# Substitutions at a nanobody's interface with a carboxypeptidase regulatory-like domain protein

The target was a carboxypeptidase regulatory-like domain-containing protein from Sphaerotilaceae, possibly a single domain of it.

Target sequence: MELQLLRADGSPAADALVSLSDAPVPMPDLAAVADAAGRVSLELPPLPGRFVFNVWLDGRSHELPCHLATPVDRLVLRLPG

Starting nanobody, numbered sequentially along the chain: QVKLQESGGGLVQPGESLTLSCAVSVRLSSIHVNGWYRQAPGKQREMVASILSSGRTTYLDSVKGRFTVSRDNTKNTVKLQMNSLKPEDTAIYYCNAIRNYRGQLVDYWGQGTQVTVSS

This is the structural model for those sequences.
Amino acid sequence: MELQLLRADGSPAADALVSLSDAPVPMPDLAAVADAAGRVSLELPPLPGRFVFNVWLDGRSHELPCHLATPVDRLVLRLPG
Amino acid sequence: QVKLQESGGGLVQPGESLTLSCAVSVRLSSIHVNGWYRQAPGKQREMVASILSSGRTTYLDSVKGRFTVSRDNTKNTVKLQMNSLKPEDTAIYYCNAIRNYRGQLVDYWGQGTQVTVSS
Repeated sequence: MELQLLRADGSPAADALVSLSDAPVPMPDLAAVADAAGRVSLELPPLPGRFVFNVWLDGRSHELPCHLATPVDRLVLRLPG
Repeated sequence: QVKLQESGGGLVQPGESLTLSCAVSVRLSSIHVNGWYRQAPGKQREMVASILSSGRTTYLDSVKGRFTVSRDNTKNTVKLQMNSLKPEDTAIYYCNAIRNYRGQLVDYWGQGTQVTVSS
């Protein structure tokens, strides 16, 4: 699954550190840094359910719960302002 | 538990240089982001420099071109080279590390080292 990370203003959240703290099934520790376009590839299970992402950017941490009704190839996460 | 210990602070004249070092108690390969922050009297702590595990760096605008952050994986240290120091750089400097621990992004901080640039 590819993540597209956006700042509150909609611009790419380049260099954000993303981790996964909860998923529908047990997962190994997953963390990655977004590229200049704000994109991250994570090996997530192709399952519906609750995922919780943690994002660090510019000295601030954010917790982003996400509920997937169906498996997706790409997920957009927008940081709050 | 990650422990960070800063060293290299001191009193210098304007225009002089200092190198801050941060010893890290775990392998740097387990640390995603290292940072240097500073706090001047009566001010809030501000990020001065950060370095990603990829080697990409970010700097506070007022220190760009004067300060350089680096990681030495063999010595397990993070350094801040501070050149052309100014009185406004006077502050306590803190080393920071961010690691993913069981899905949580955890910040670790050192005790700080004083840098004083005489006016």

All structures and effects on binding described here were predicted by computation, and none was measured.

## CDR3 and the target's strands

The first trial, N100V in the nanobody's CDR3, gave a better predicted binder. The starting design could not be placed on the target with confidence, whereas V100 lay against target S19 and A31. Valine is nonpolar and favors an extended backbone, so it may have suited the small side chains there or steadied the loop. This variant became the parent, the best design so far and the basis for the next substitution.

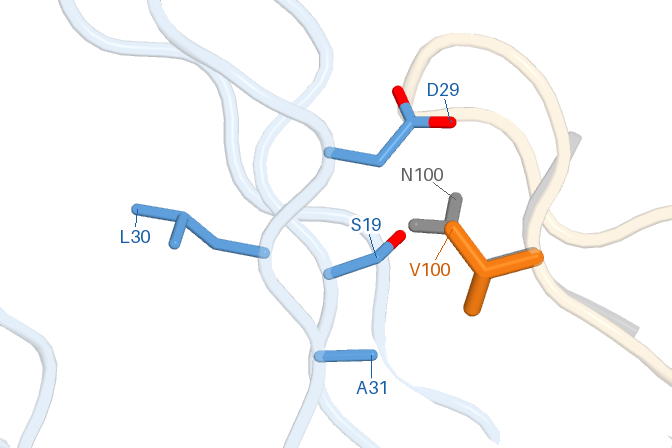
N100V near target S19, D29 and A31, with the old side chain in gray, the new one in orange and target residues in blue. Dashes in these pictures mark polar contacts in a single prediction; the text counts only contacts that most of the models share.

I98F, also in CDR3, ranked far lower than the parent. I98 had rested against target W56, and with phenylalanine there was no longer a reliable model of the complex. Both side chains are hydrophobic, which suggested that the trouble lay in the size or shape of the ring.

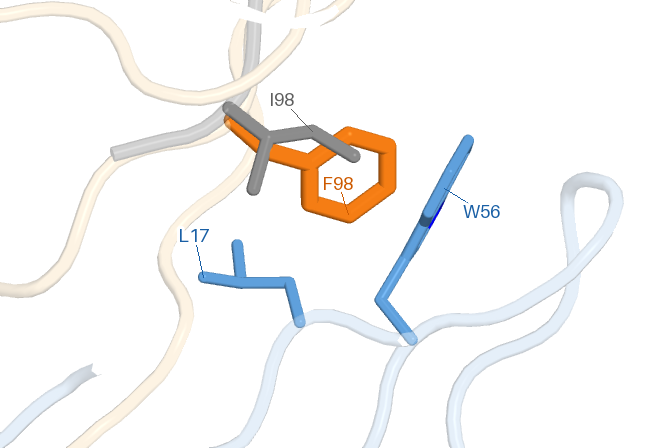
I98F beside target L17 and W56.

With L105W, further along CDR3, predicted affinity decreased sharply. The leucine had nestled among target strand residues L17, N54, V55 and W56, while the tryptophan variant found no convincing position. The fused rings of tryptophan may have been more than this site could accommodate.

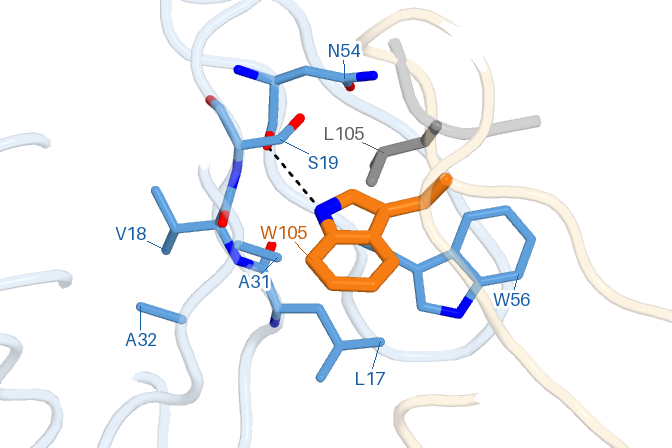
L105W among target L17, S19, N54 and W56.

Next door, Q104R was computed to be favorable. Glutamine had only grazed target S21 and N54, but arginine formed a salt bridge with target E63. Its greater length and positive charge probably turned a marginal position into a useful one. The parent now carried N100V and Q104R.

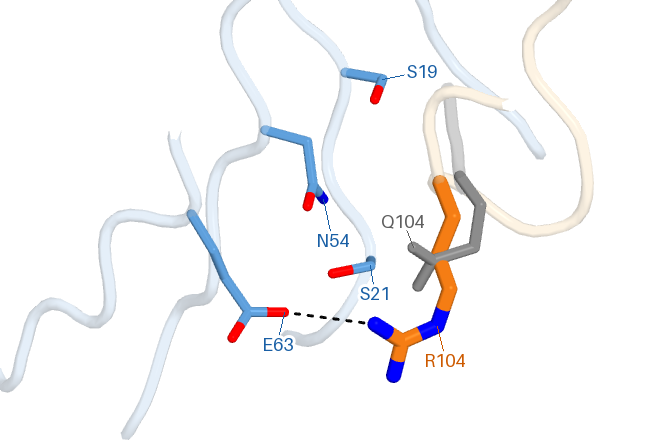
Q104R with target S21, N54 and E63.

V100P, at the CDR3 position changed first, made a much poorer predicted binder. Valine had contacted target S19 and A31, and proline left the binding mode uncertain. Proline restricts the backbone and lacks an amide hydrogen, so it may have distorted the loop. Nonpolar character alone was apparently not enough here, and V100 stayed.

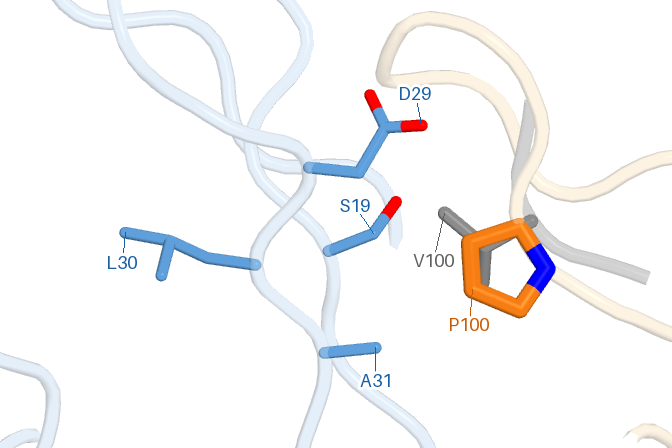
V100P near target S19, D29 and A31.

## Hydrophobic contacts around target W56 and D15

In CDR1, V33S was predicted to be very harmful. The binder's V33 had leaned on target W56, as I98 did, and the serine variant could not be docked with confidence. A small hydroxyl-bearing side chain was probably a poor replacement for valine's methyl groups against the tryptophan ring.

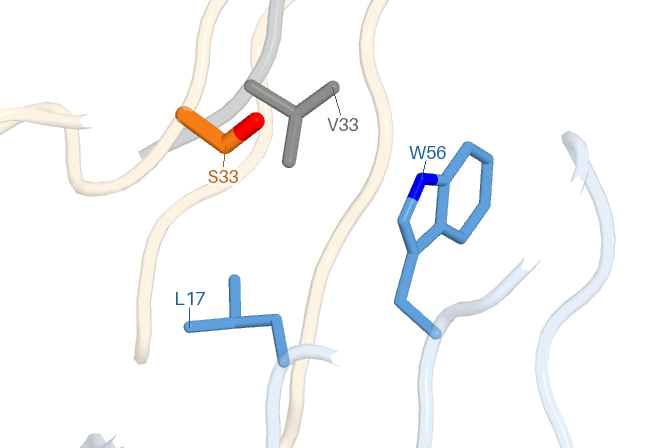
V33S on the binder, beside target L17 and W56.

The CDR3 substitution L105T ranked far below the parent. Leucine's contacts with target L17, N54, V55 and W56 gave way to an unreliable model of the complex. Threonine is shorter and more polar, and likely could not cover the same surface. Together with L105W, this pointed to a site that needed a hydrophobic side chain within a limited range of sizes.

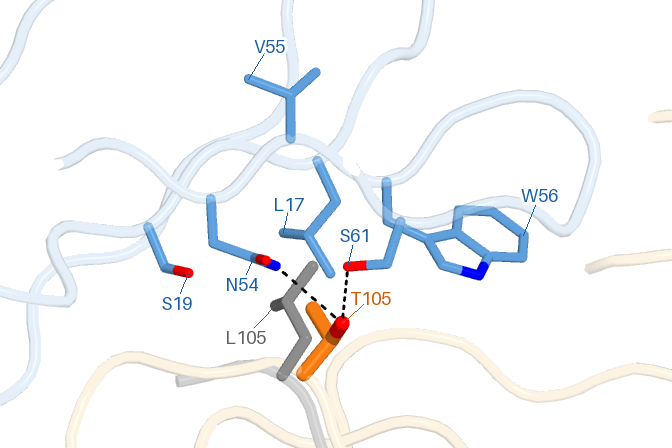
L105T among target L17, N54, V55 and W56.

L52W, in CDR2, was computed to be strongly unfavorable. L52 had sat against target D15, and with tryptophan the nanobody had no well-defined placement. Crowding was a plausible cause, though one substitution could not establish it. The parent kept its leucine.

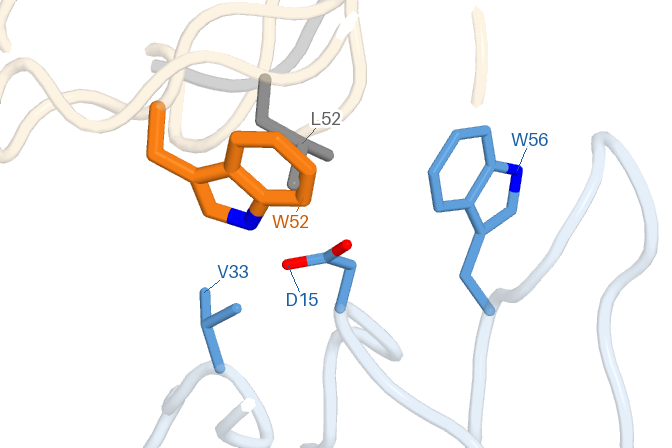
L52W near target D15, V33 and W56.

## The CDR3 backbone beside target S19 and D29

G103Y in CDR3 greatly decreased predicted affinity. The glycine had used its backbone to hydrogen-bond with target S19, D29 and N54, and no trustworthy arrangement emerged for the tyrosine variant. Such bonds require the main chain to approach closely, which may have left no room for a ring.

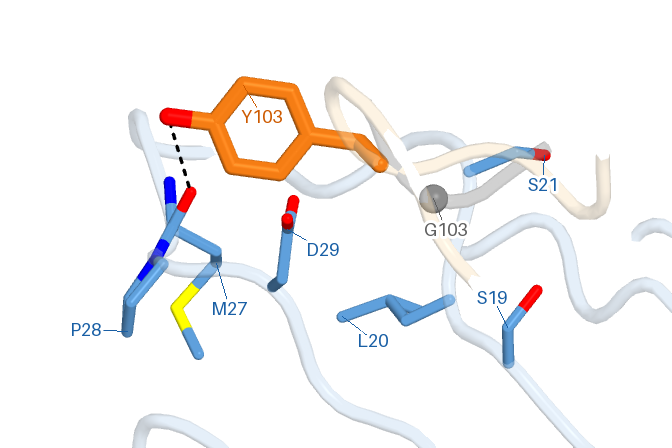
G103Y with target S19, S21, P28 and D29.

A smaller replacement at the same position, G103D, was also a far poorer predicted binder. The complex again became uncertain, so the backbone bonds to target S19, D29 and N54 could not be traced. Repulsion from target D29 might have contributed, but the similar result with neutral tyrosine suggested a broader need for glycine's small size or flexibility.

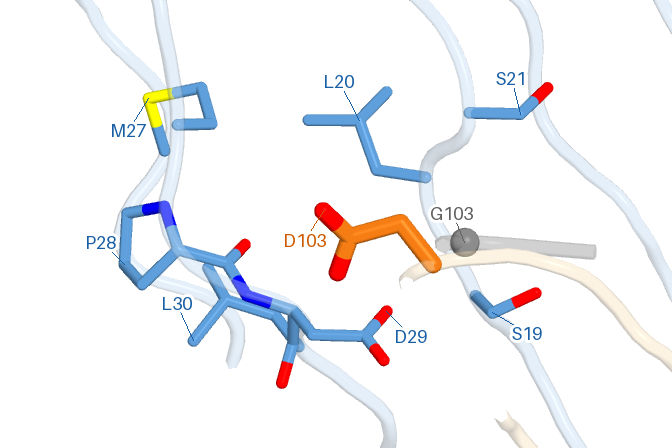
G103D laid onto the parent's pose, with target S19, S21, P28 and D29.

## CDR3 between target L17 and E63

The next trial, L105F, increased predicted affinity. Phenylalanine kept leucine's contacts with target L17, N54, V55 and W56 and extended them to V18 and S19. Elsewhere, binder R104 settled against target S21, while binder H32, L52 and V100 lost touch with target L17, D15 and S19, respectively.

A single flat ring seemed to fill this site more fully than leucine, without tryptophan's bulk or threonine's polarity. The earlier setbacks at this position had therefore not meant that leucine was the best fit. L105F joined N100V and Q104R in the parent.

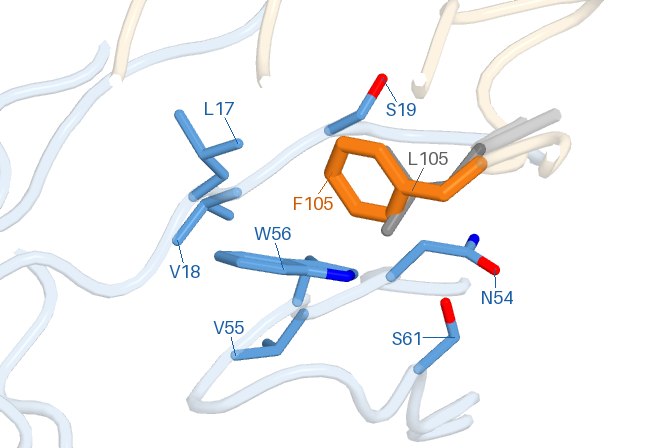
L105F among target L17, V18, S19, N54, V55 and W56.

I98L was predicted to be harmless, ranking about level with the parent. Leucine met target W56 just as isoleucine had, although a contact between binder V100 and target D29 disappeared. The position appeared to accept either aliphatic isomer, in contrast to the phenylalanine tried earlier. With no clear gain, I98 was retained.

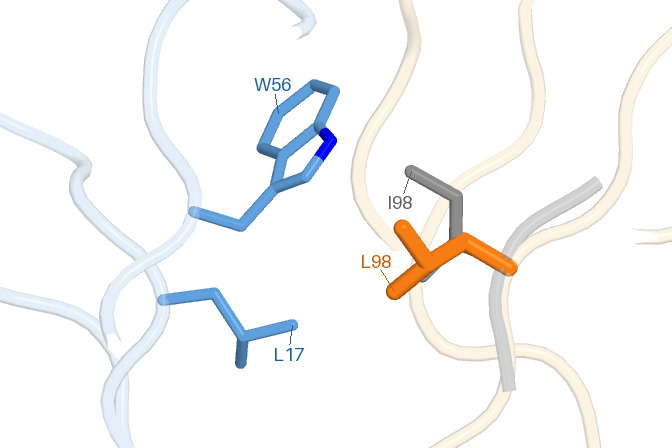
I98L beside target L17 and W56.

G103Q ranked far lower than the parent. Where glycine had made backbone hydrogen bonds to target S19, D29 and N54, glutamine yielded no dependable bound structure. Aromatic, acidic and neutral polar replacements had now fared alike, strengthening the inference that this part of the loop could not easily carry a side chain.

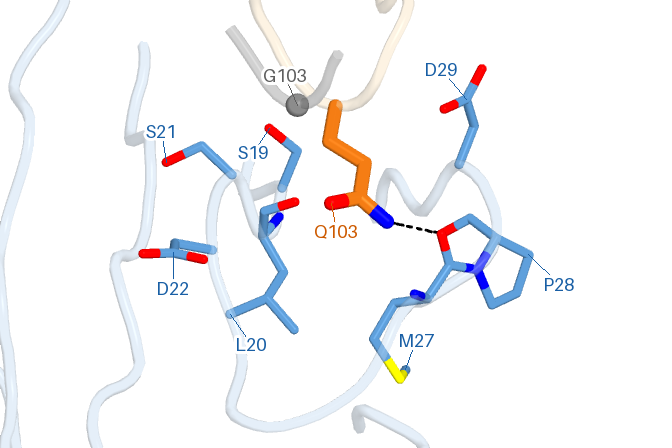
G103Q with target S19, S21, P28 and D29.

R104S was computed to be unfavorable. Arginine had lain along target S21 and paired with E63, whereas serine only brushed S19, S21 and N54. Binder H32 regained target L17 but lost A31, and binder V33 and V100 parted from target L17 and D29, respectively. Since both glutamine and serine had ranked below arginine, its reach and charge were the likely advantage, and R104 remained.

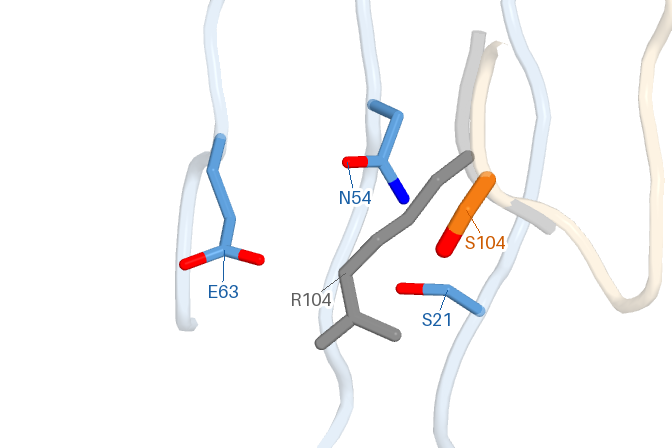
R104S with target S21, N54 and E63.

## CDR2 and CDR1 near target V33, L17 and A31

S54T, in the binder's CDR2, produced a better predicted binder. Serine had made no consistent contact with the target, and threonine made only a glancing one with target V33. Binder H32 also came back against target L17. The added methyl group may have adjusted how the loops sat, but such small changes did not fully explain the gain. S54T was carried into the parent.

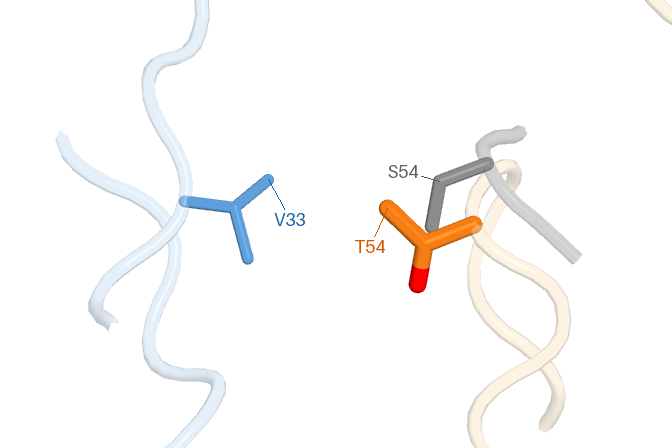
S54T on the binder, near target V33.

H32L in CDR1 was predicted to be very harmful and was not kept. Leucine touched the same target residues as histidine, L17 and A31, so the local contacts did not account for the result. Further away, binder T54 pressed closer to target V33, while framework residue M47 lost target D58 and binder L52 lost target L17. Histidine's flat, polar ring may have helped set the nanobody's orientation.

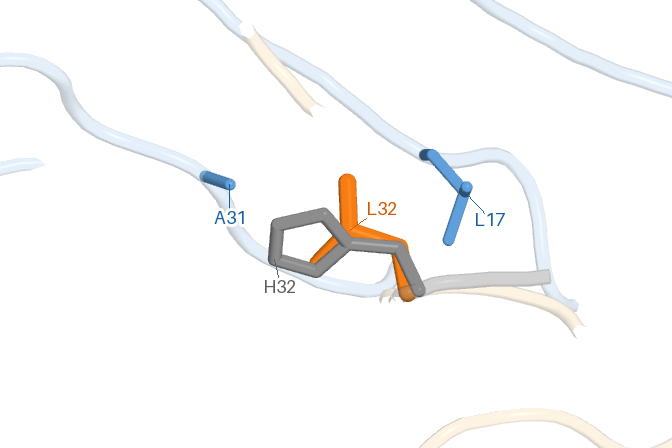
H32L beside target L17 and A31.

## The whole interface

The best design overall combined S54T, N100V, Q104R and L105F. It ranked far higher than the starting nanobody, and its interface was predicted with confidence.

Final sequence: QVKLQESGGGLVQPGESLTLSCAVSVRLSSIHVNGWYRQAPGKQREMVASILSTGRTTYLDSVKGRFTVSRDNTKNTVKLQMNSLKPEDTAIYYCNAIRVYRGRFVDYWGQGTQVTVSS

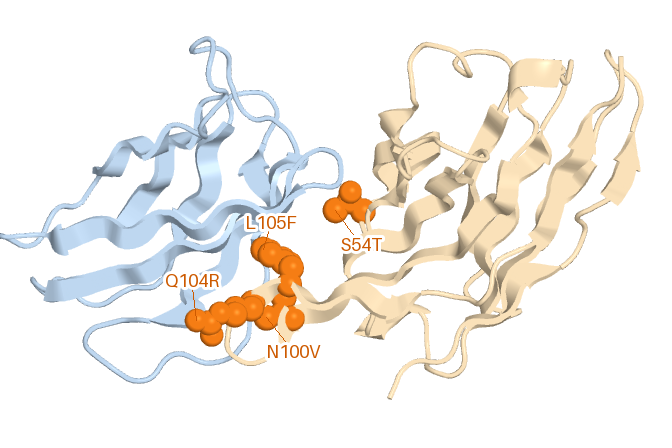
The final complex, with the target in pale blue, the binder in pale orange and the side chains changed by S54T, N100V, Q104R and L105F as orange spheres.

The predictions favored a binder that covered target L17 and W56 with closely fitted hydrophobic side chains. That meant phenylalanine at binder position 105, valine at 33, and isoleucine or leucine at 98. Beside this patch, they favored glycine at 103, whose backbone bonded to target S19 and D29 in the final model. Target D29 also received a backbone hydrogen bond from binder R102 and lay against position 100, where valine was preferred.

Around these contacts, the favored residues were arginine at 104 to pair with target E63, histidine at 32 against target L17 and A31, leucine at 52 against target D15 and L17, and threonine at 54. Binder R56 formed a salt bridge with target D15 and binder M47 contacted target D58, though neither position was varied.

The predictions argued against oversized rings (tryptophan at 52 or 105, phenylalanine at 98) and against small polar residues at 33, 104 or 105. They also disfavored proline at 100, leucine at 32 and every replacement tried for G103.